User: Which surface of the target does this 66-residue minibinder cover? The target is the heme-degrading monooxygenase HmoA from Cellvibrionaceae.

Target sequence: MIYVLVERHIADGMESTYEMAARKALKSAYQAEGFLSGETLRDLQRPNHHYLLSKWRSLHDWKRWYYSDERHEVMNQLNPTLADFEKITLLDKNPV

Starting binder: SALLDRLERLEAITRDSGRSFDDRLSALKQLRELAEHDDDAYAAVQRVAAVMFERETDDDLALLEN

The predicted pose of the binder on its target:
Amino acid sequence: MIYVLVERHIADGMESTYEMAARKALKSAYQAEGFLSGETLRDLQRPNHHYLLSKWRSLHDWKRWYYSDERHEVMNQLNPTLADFEKITLLDKNPV
Amino acid sequence: SALLDRLERLEAITRDSGRSFDDRLSALKQLRELAEHDDDAYAAVQRVAAVMFERETDDDLALLEN
Repeated sequence: MIYVLVERHIADGMESTYEMAARKALKSAYQAEGFLSGETLRDLQRPNHHYLLSKWRSLHDWKRWYYSDERHEVMNQLNPTLADFEKITLLDKNPV
Repeated sequence: SALLDRLERLEAITRDSGRSFDDRLSALKQLRELAEHDDDAYAAVQRVAAVMFERETDDDLALLEN
């Protein structure tokens, strides 16, 4: 089980367009093999800074979705709404 | 078994197009919580995930963010 944190900086004036594209991306993840959960969060200190924290069964399952044609098509709609490239952090729980 | 009975109920709720999207999504989220630790629950999730998204509205998609 792994966590994936995605950080996004939305360009000014693109908020509604981003929101629609981001929901379609989340729908794609909900249908993907290995997806467990996801939530969207907003930065309280920086406007237009959003986070998606998701859980996946494995890194392999996430990579399969990440490189899928369906995801690629949604990201073509989402990426133009961003001021910067998104940042992706791959995480696991600390070992016991 | 009580777990298998619960999985069957949650899957049935998720498949039921006569229920609100919100109720079906809540059932799917419960299945996904169980699927973190149970293979039968994970298999149930895989069977129903696509069915959720046949007739959703934009307002329905907003619920995925929670």

Advisor: It covers one face of a helix, the loop that follows and the neighboring strands. All structures and binding outcomes here come from computed models of the complex, with nothing measured.

User: What is the expected binding outcome of Arg32Gly?

Advisor: Binding is predicted to diminish. On the binder's second helix, Arg32 hydrogen-bonds to the backbone of target Tyr30 and Phe35 and rests against Phe35 and Leu36. Glycine has no side chain to do this, and may also loosen the helix.

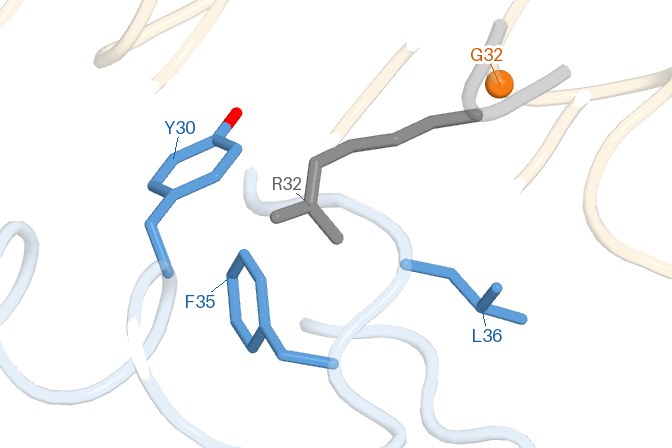
Arg32Gly, with the old side chain in gray, the new residue in orange and target Tyr30, Phe35 and Leu36 in blue. Only one of the repeated predictions is pictured each time, with dashes for its possible hydrogen bonds; some don't hold up in repeat predictions, and the text doesn't count them.

User: What happens to affinity with Arg32Met?

Advisor: Predicted affinity falls sharply, and no reliable binding arrangement emerges. Methionine is long but cannot donate arginine's hydrogen bonds, which suggests that length alone is insufficient here.

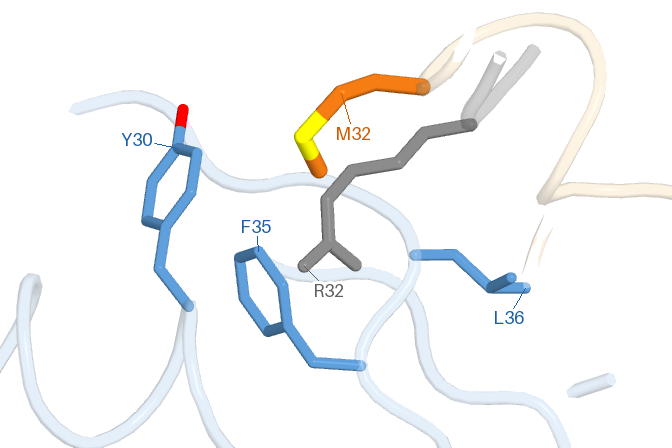
Arg32Met overlaid on the parent's pose, with target Tyr30, Phe35 and Leu36.

User: Is Leu64Lys a help, a hindrance or neither?

Advisor: A major hindrance, as modelled. Leu64, on the binder's fourth helix, lies against target Leu26, Lys27 and Tyr30. Lysine probably fits that patch poorly and brings a positive charge near Lys27.

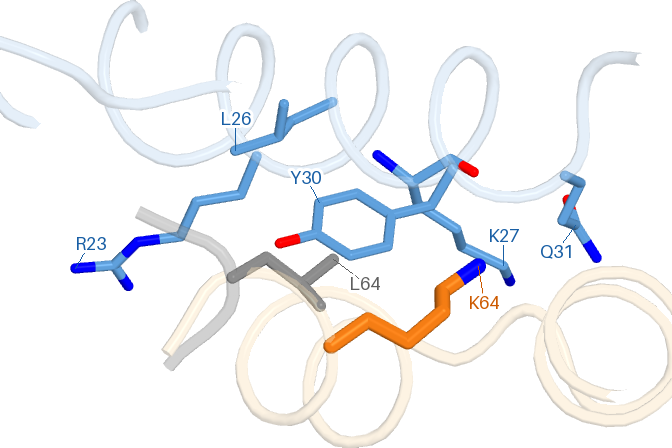
Leu64Lys overlaid on the parent's pose, with target Arg23, Leu26, Lys27, Tyr30 and Gln31.

User: Does Ala35Leu improve on the parent sequence?

Advisor: No, predicted binding declines. Ala35, on the binder's second helix, only grazes target Leu36. Leucine may be hard to accommodate, but so faint a contact does not explain the loss.

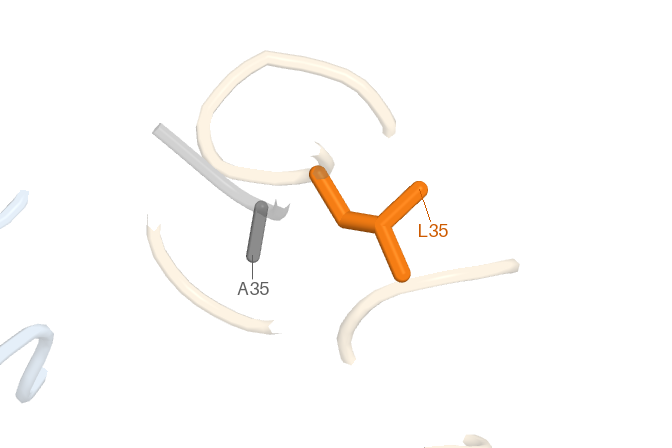
Ala35Leu, with no target residue close enough to draw.

User: Does Tyr42His strengthen or weaken the complex?

Advisor: It greatly strengthens the predicted complex, and this variant becomes the parent sequence. Tyr42, on the binder's third helix, touches target Gly34 and Arg57 and hydrogen-bonds to the Gly34 backbone. Histidine bonds to the backbone of both Gly34 and Phe35 while lying against Glu33 and Arg57. Its smaller ring, with two nitrogens, plausibly suits this loop better.

The binder also shifts. Its Val45 now meets target Tyr30, and its Arg32 gives up its backbone bonds and Phe35 contact for a hydrogen bond to Tyr30 and contact with target Ser37.

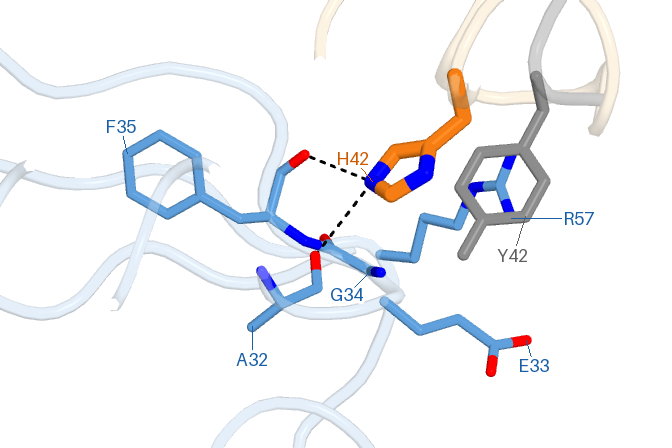
Tyr42His with target Ala32, Glu33, Gly34, Phe35 and Arg57.

User: What outcome is expected from Ala49Val on this new parent?

Advisor: Much poorer binding is expected. Ala49, on the binder's third helix, sits against target Tyr30. Branched valine may crowd the ring, and it is less suited to a helix.

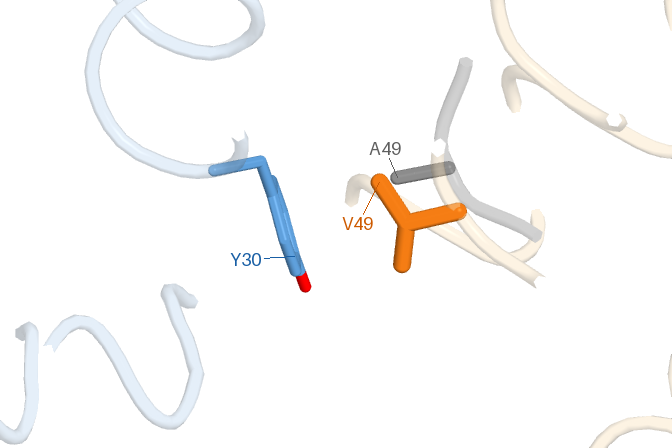
Ala49Val with target Tyr30.

User: How does affinity respond to Glu65Arg?

Advisor: Computed affinity drops steeply. Near the binder's end, Glu65 only brushes target Leu26, Gly38, Glu39 and Thr40. Those contacts explain little, though reversing the charge near target Arg23 could cause repulsion.

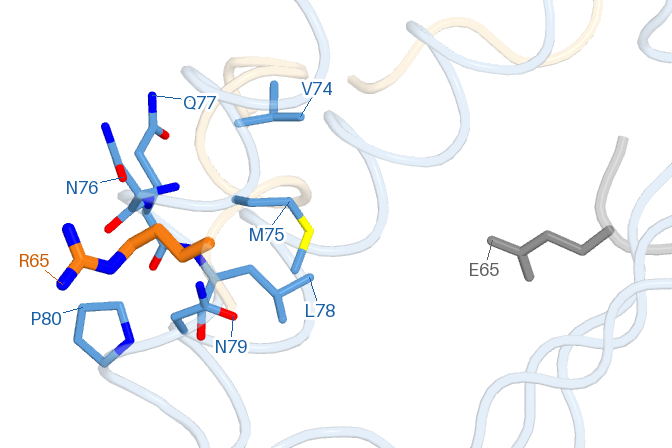
Glu65Arg overlaid on the parent's pose, with target residues Val74 through Pro80.

User: What is your verdict on Leu61Asp?

Advisor: A large predicted hindrance. Leu61, on the binder's fourth helix, leans on target Arg23. Aspartate could in principle pair with arginine, so the loss suggests that nonpolar contact matters more here.

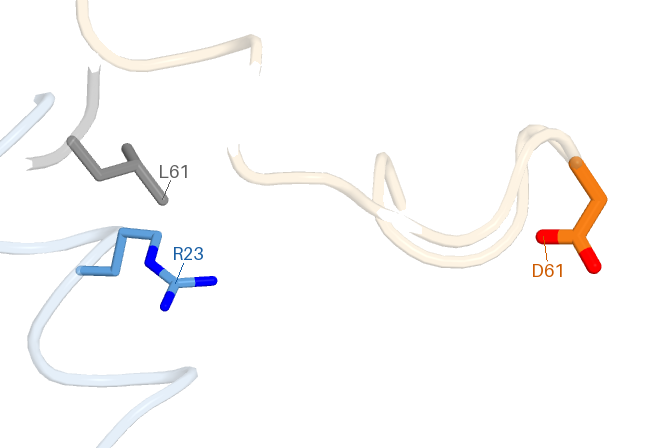
Leu61Asp overlaid on the parent's pose, with target Arg23.

User: Is the Ala35Met variant predicted to bind better than the parent sequence?

Advisor: No, modelled binding is far weaker. In this parent, the backbone of binder Ala35 hydrogen-bonds to target Arg57. Methionine has the same backbone, so any disruption of that bond is presumably indirect.

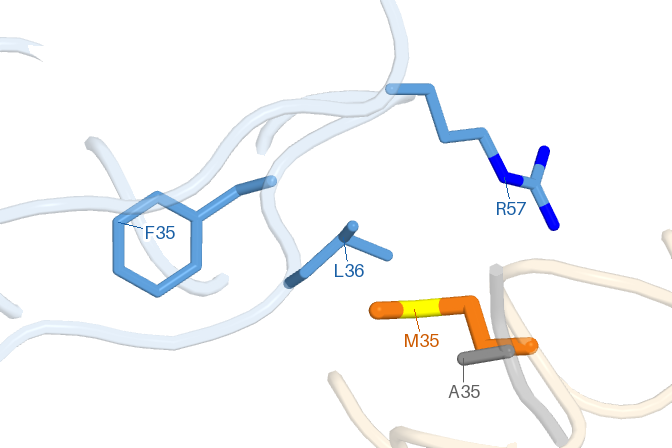
Ala35Met overlaid on the parent's pose, with target Phe35, Leu36 and Arg57.

User: Is the complex stronger or weaker with Ala50Asn?

Advisor: Much weaker in the prediction. Ala50, on the binder's third helix, scarcely reaches target Gln31, so contacts leave the cause unclear. Asparagine's low preference for helices may contribute.

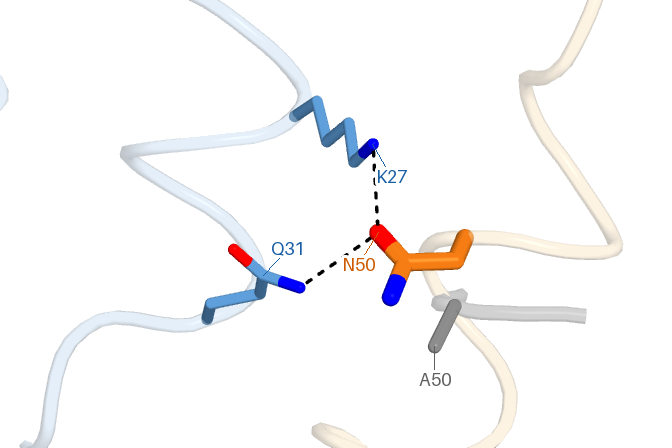
Ala50Asn with target Lys27 and Gln31.

User: What should I expect from Phe53Ile?

Advisor: A large predicted loss of binding. From the binder's third helix, Phe53 spreads across target Leu26, Lys27 and Tyr30. Isoleucine is also hydrophobic, but likely lacks the reach and flat face to cover them.

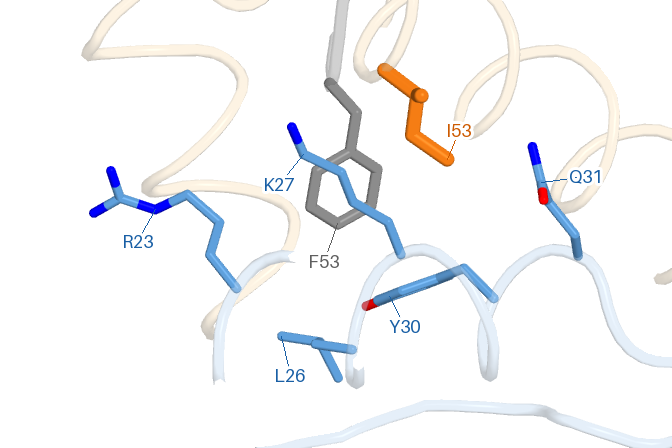
Phe53Ile with target Arg23, Leu26, Lys27, Tyr30 and Gln31.

User: What does Arg32Asp do to affinity?

Advisor: Expected affinity falls a long way. Aspartate is probably too short to replace binder Arg32 against target Tyr30 and Ser37, and it reverses the charge. Together with glycine and methionine, it points to a need for a long hydrogen-bond donor.

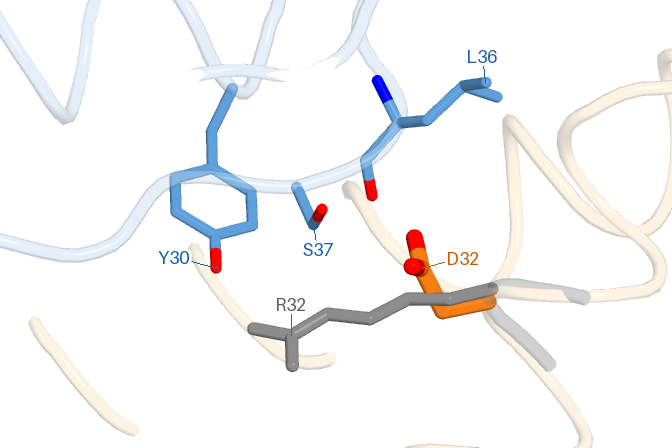
Arg32Asp overlaid on the parent's pose, with target Tyr30, Leu36 and Ser37.

User: Does Ala35Ser help or hinder?

Advisor: It hinders predicted binding severely. Serine is small and could in principle keep the backbone bond to target Arg57, so bulk cannot explain every loss at this position. Alanine's mix of small size, nonpolar character and helix preference may be what counts.

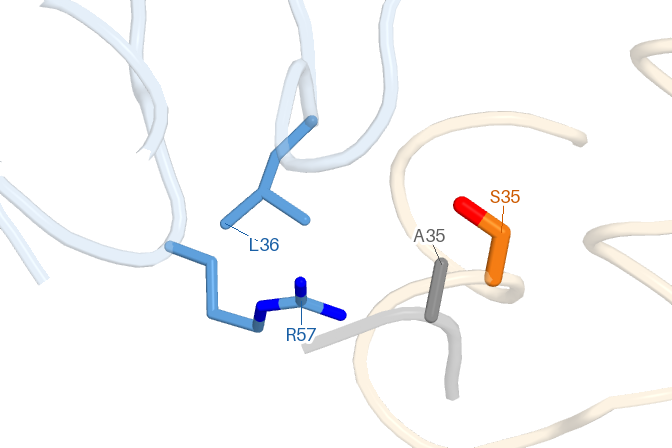
Ala35Ser with target Leu36 and Arg57.

User: Compared with the parent sequence, is Asp38Glu expected to improve binding?

Advisor: No, computed binding declines greatly. Asp38 lies in the loop between the binder's second and third helices, where its backbone hydrogen-bonds to target Arg57. Glutamate keeps the charge, so its extra length may disturb the turn that presents this backbone.

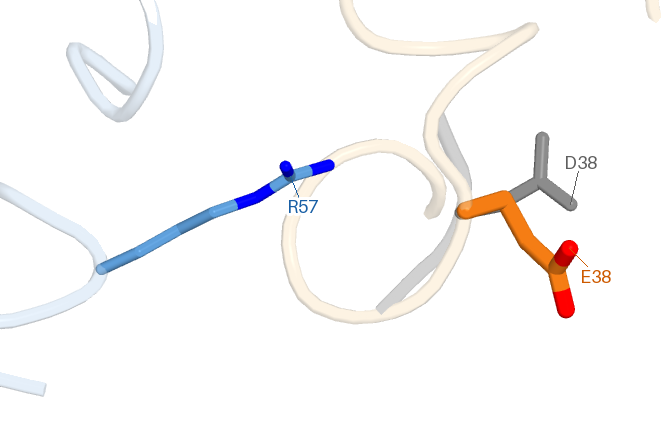
Asp38Glu overlaid on the parent's pose, with target Arg57.

User: Does Leu64Phe tighten or loosen the complex?

Advisor: It loosens the modelled complex considerably. Binder Leu64 nestles against target Tyr30 and hydrogen-bonds to it through its own backbone. With both lysine and phenylalanine faring badly, the site seems to select for shape as well as hydrophobicity.

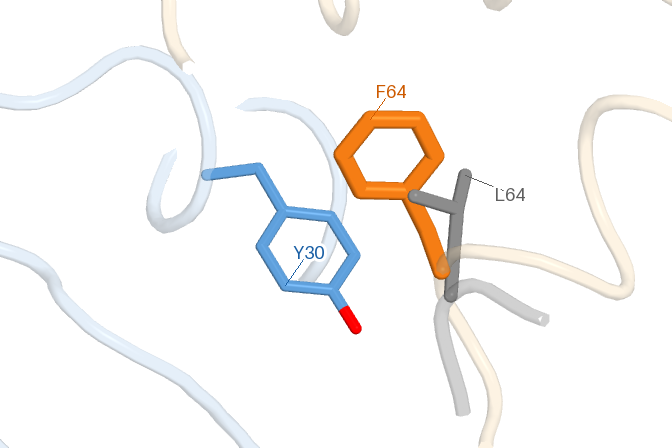
Leu64Phe with target Tyr30.

User: What is the expected outcome of Arg15Leu?

Advisor: Predicted binding improves, and this variant becomes the parent sequence. Position 15, on the binder's first helix, makes no lasting target contact with either side chain. Elsewhere, binder His42 gains contact with target Gly34, binder Gln46 hydrogen-bonds to the backbone of target Ala32, and binder Glu65 forms a backbone-to-backbone bond with target Thr40. Leucine may steady the binder's fold, but the contacts do not establish how.

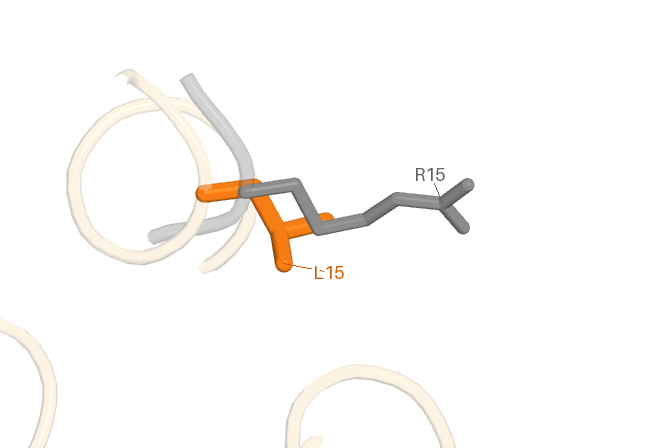
Arg15Leu, with no target residue close enough to draw.

User: What happens to affinity when Phe53Glu is introduced?

Advisor: Predicted affinity plunges. Glutamate might attract target Lys27, but it removes the ring covering Leu26, Lys27 and Tyr30. As with isoleucine, losing that broad surface is the likely cause.

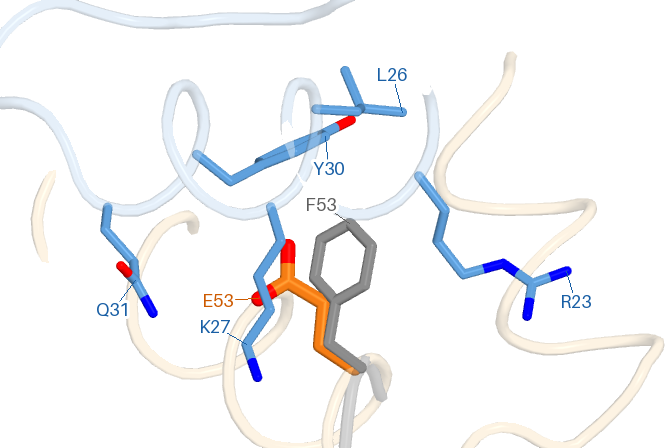
Phe53Glu overlaid on the parent's pose, with target Arg23, Leu26, Lys27, Tyr30 and Gln31.

User: Which variant ranks highest overall?

Advisor: Arg15Leu+Tyr42His, which has a confidently modelled interface and is predicted to bind far better than the starting binder.

Its sequence: SALLDRLERLEAITLDSGRSFDDRLSALKQLRELAEHDDDAHAAVQRVAAVMFERETDDDLALLEN

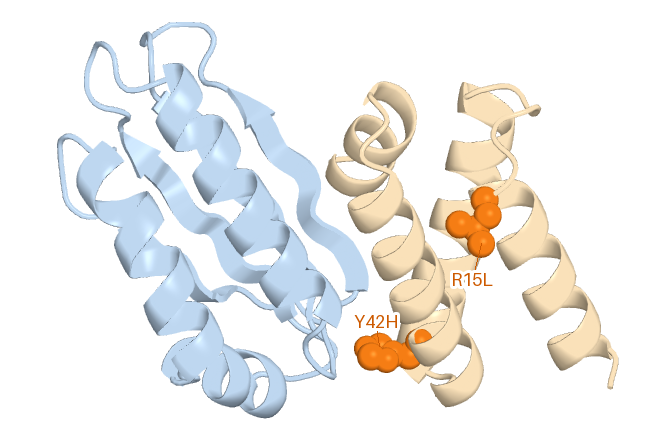
The whole Arg15Leu+Tyr42His complex, with the target pale blue, the binder pale orange and the edited side chains as orange spheres.

User: What does this target want from a binder?

Advisor: Along the target's helix, the predictions favor closely fitted nonpolar side chains. Binder Val45, a small Ala49, an aromatic Phe53 and Leu64 gather around target Tyr30, while binder Leu61 covers target Arg23.

Around the target's loop and strands, they favor polar contacts. Binder His42 and Gln46 bond to exposed backbone, and Arg32 supplies a long donor to target Tyr30. Target Arg57 meets the backbone of binder Ala35 and Asp38. Binder Asp39 and Glu36 form salt bridges with target Arg57 and Lys55 respectively, though no variant tests those two binder residues, Val45 or Gln46. Away from the interface, leucine is favored over arginine at binder position 15.

The predictions argue against replacing the binder's Arg32, putting charges at its nonpolar contacts, reversing the charge of Glu65 or enlarging the alanines at 35, 49 and 50. Even swaps that keep the general chemistry, such as Asp38Glu, Phe53Ile and Leu64Phe, carry a large expected cost.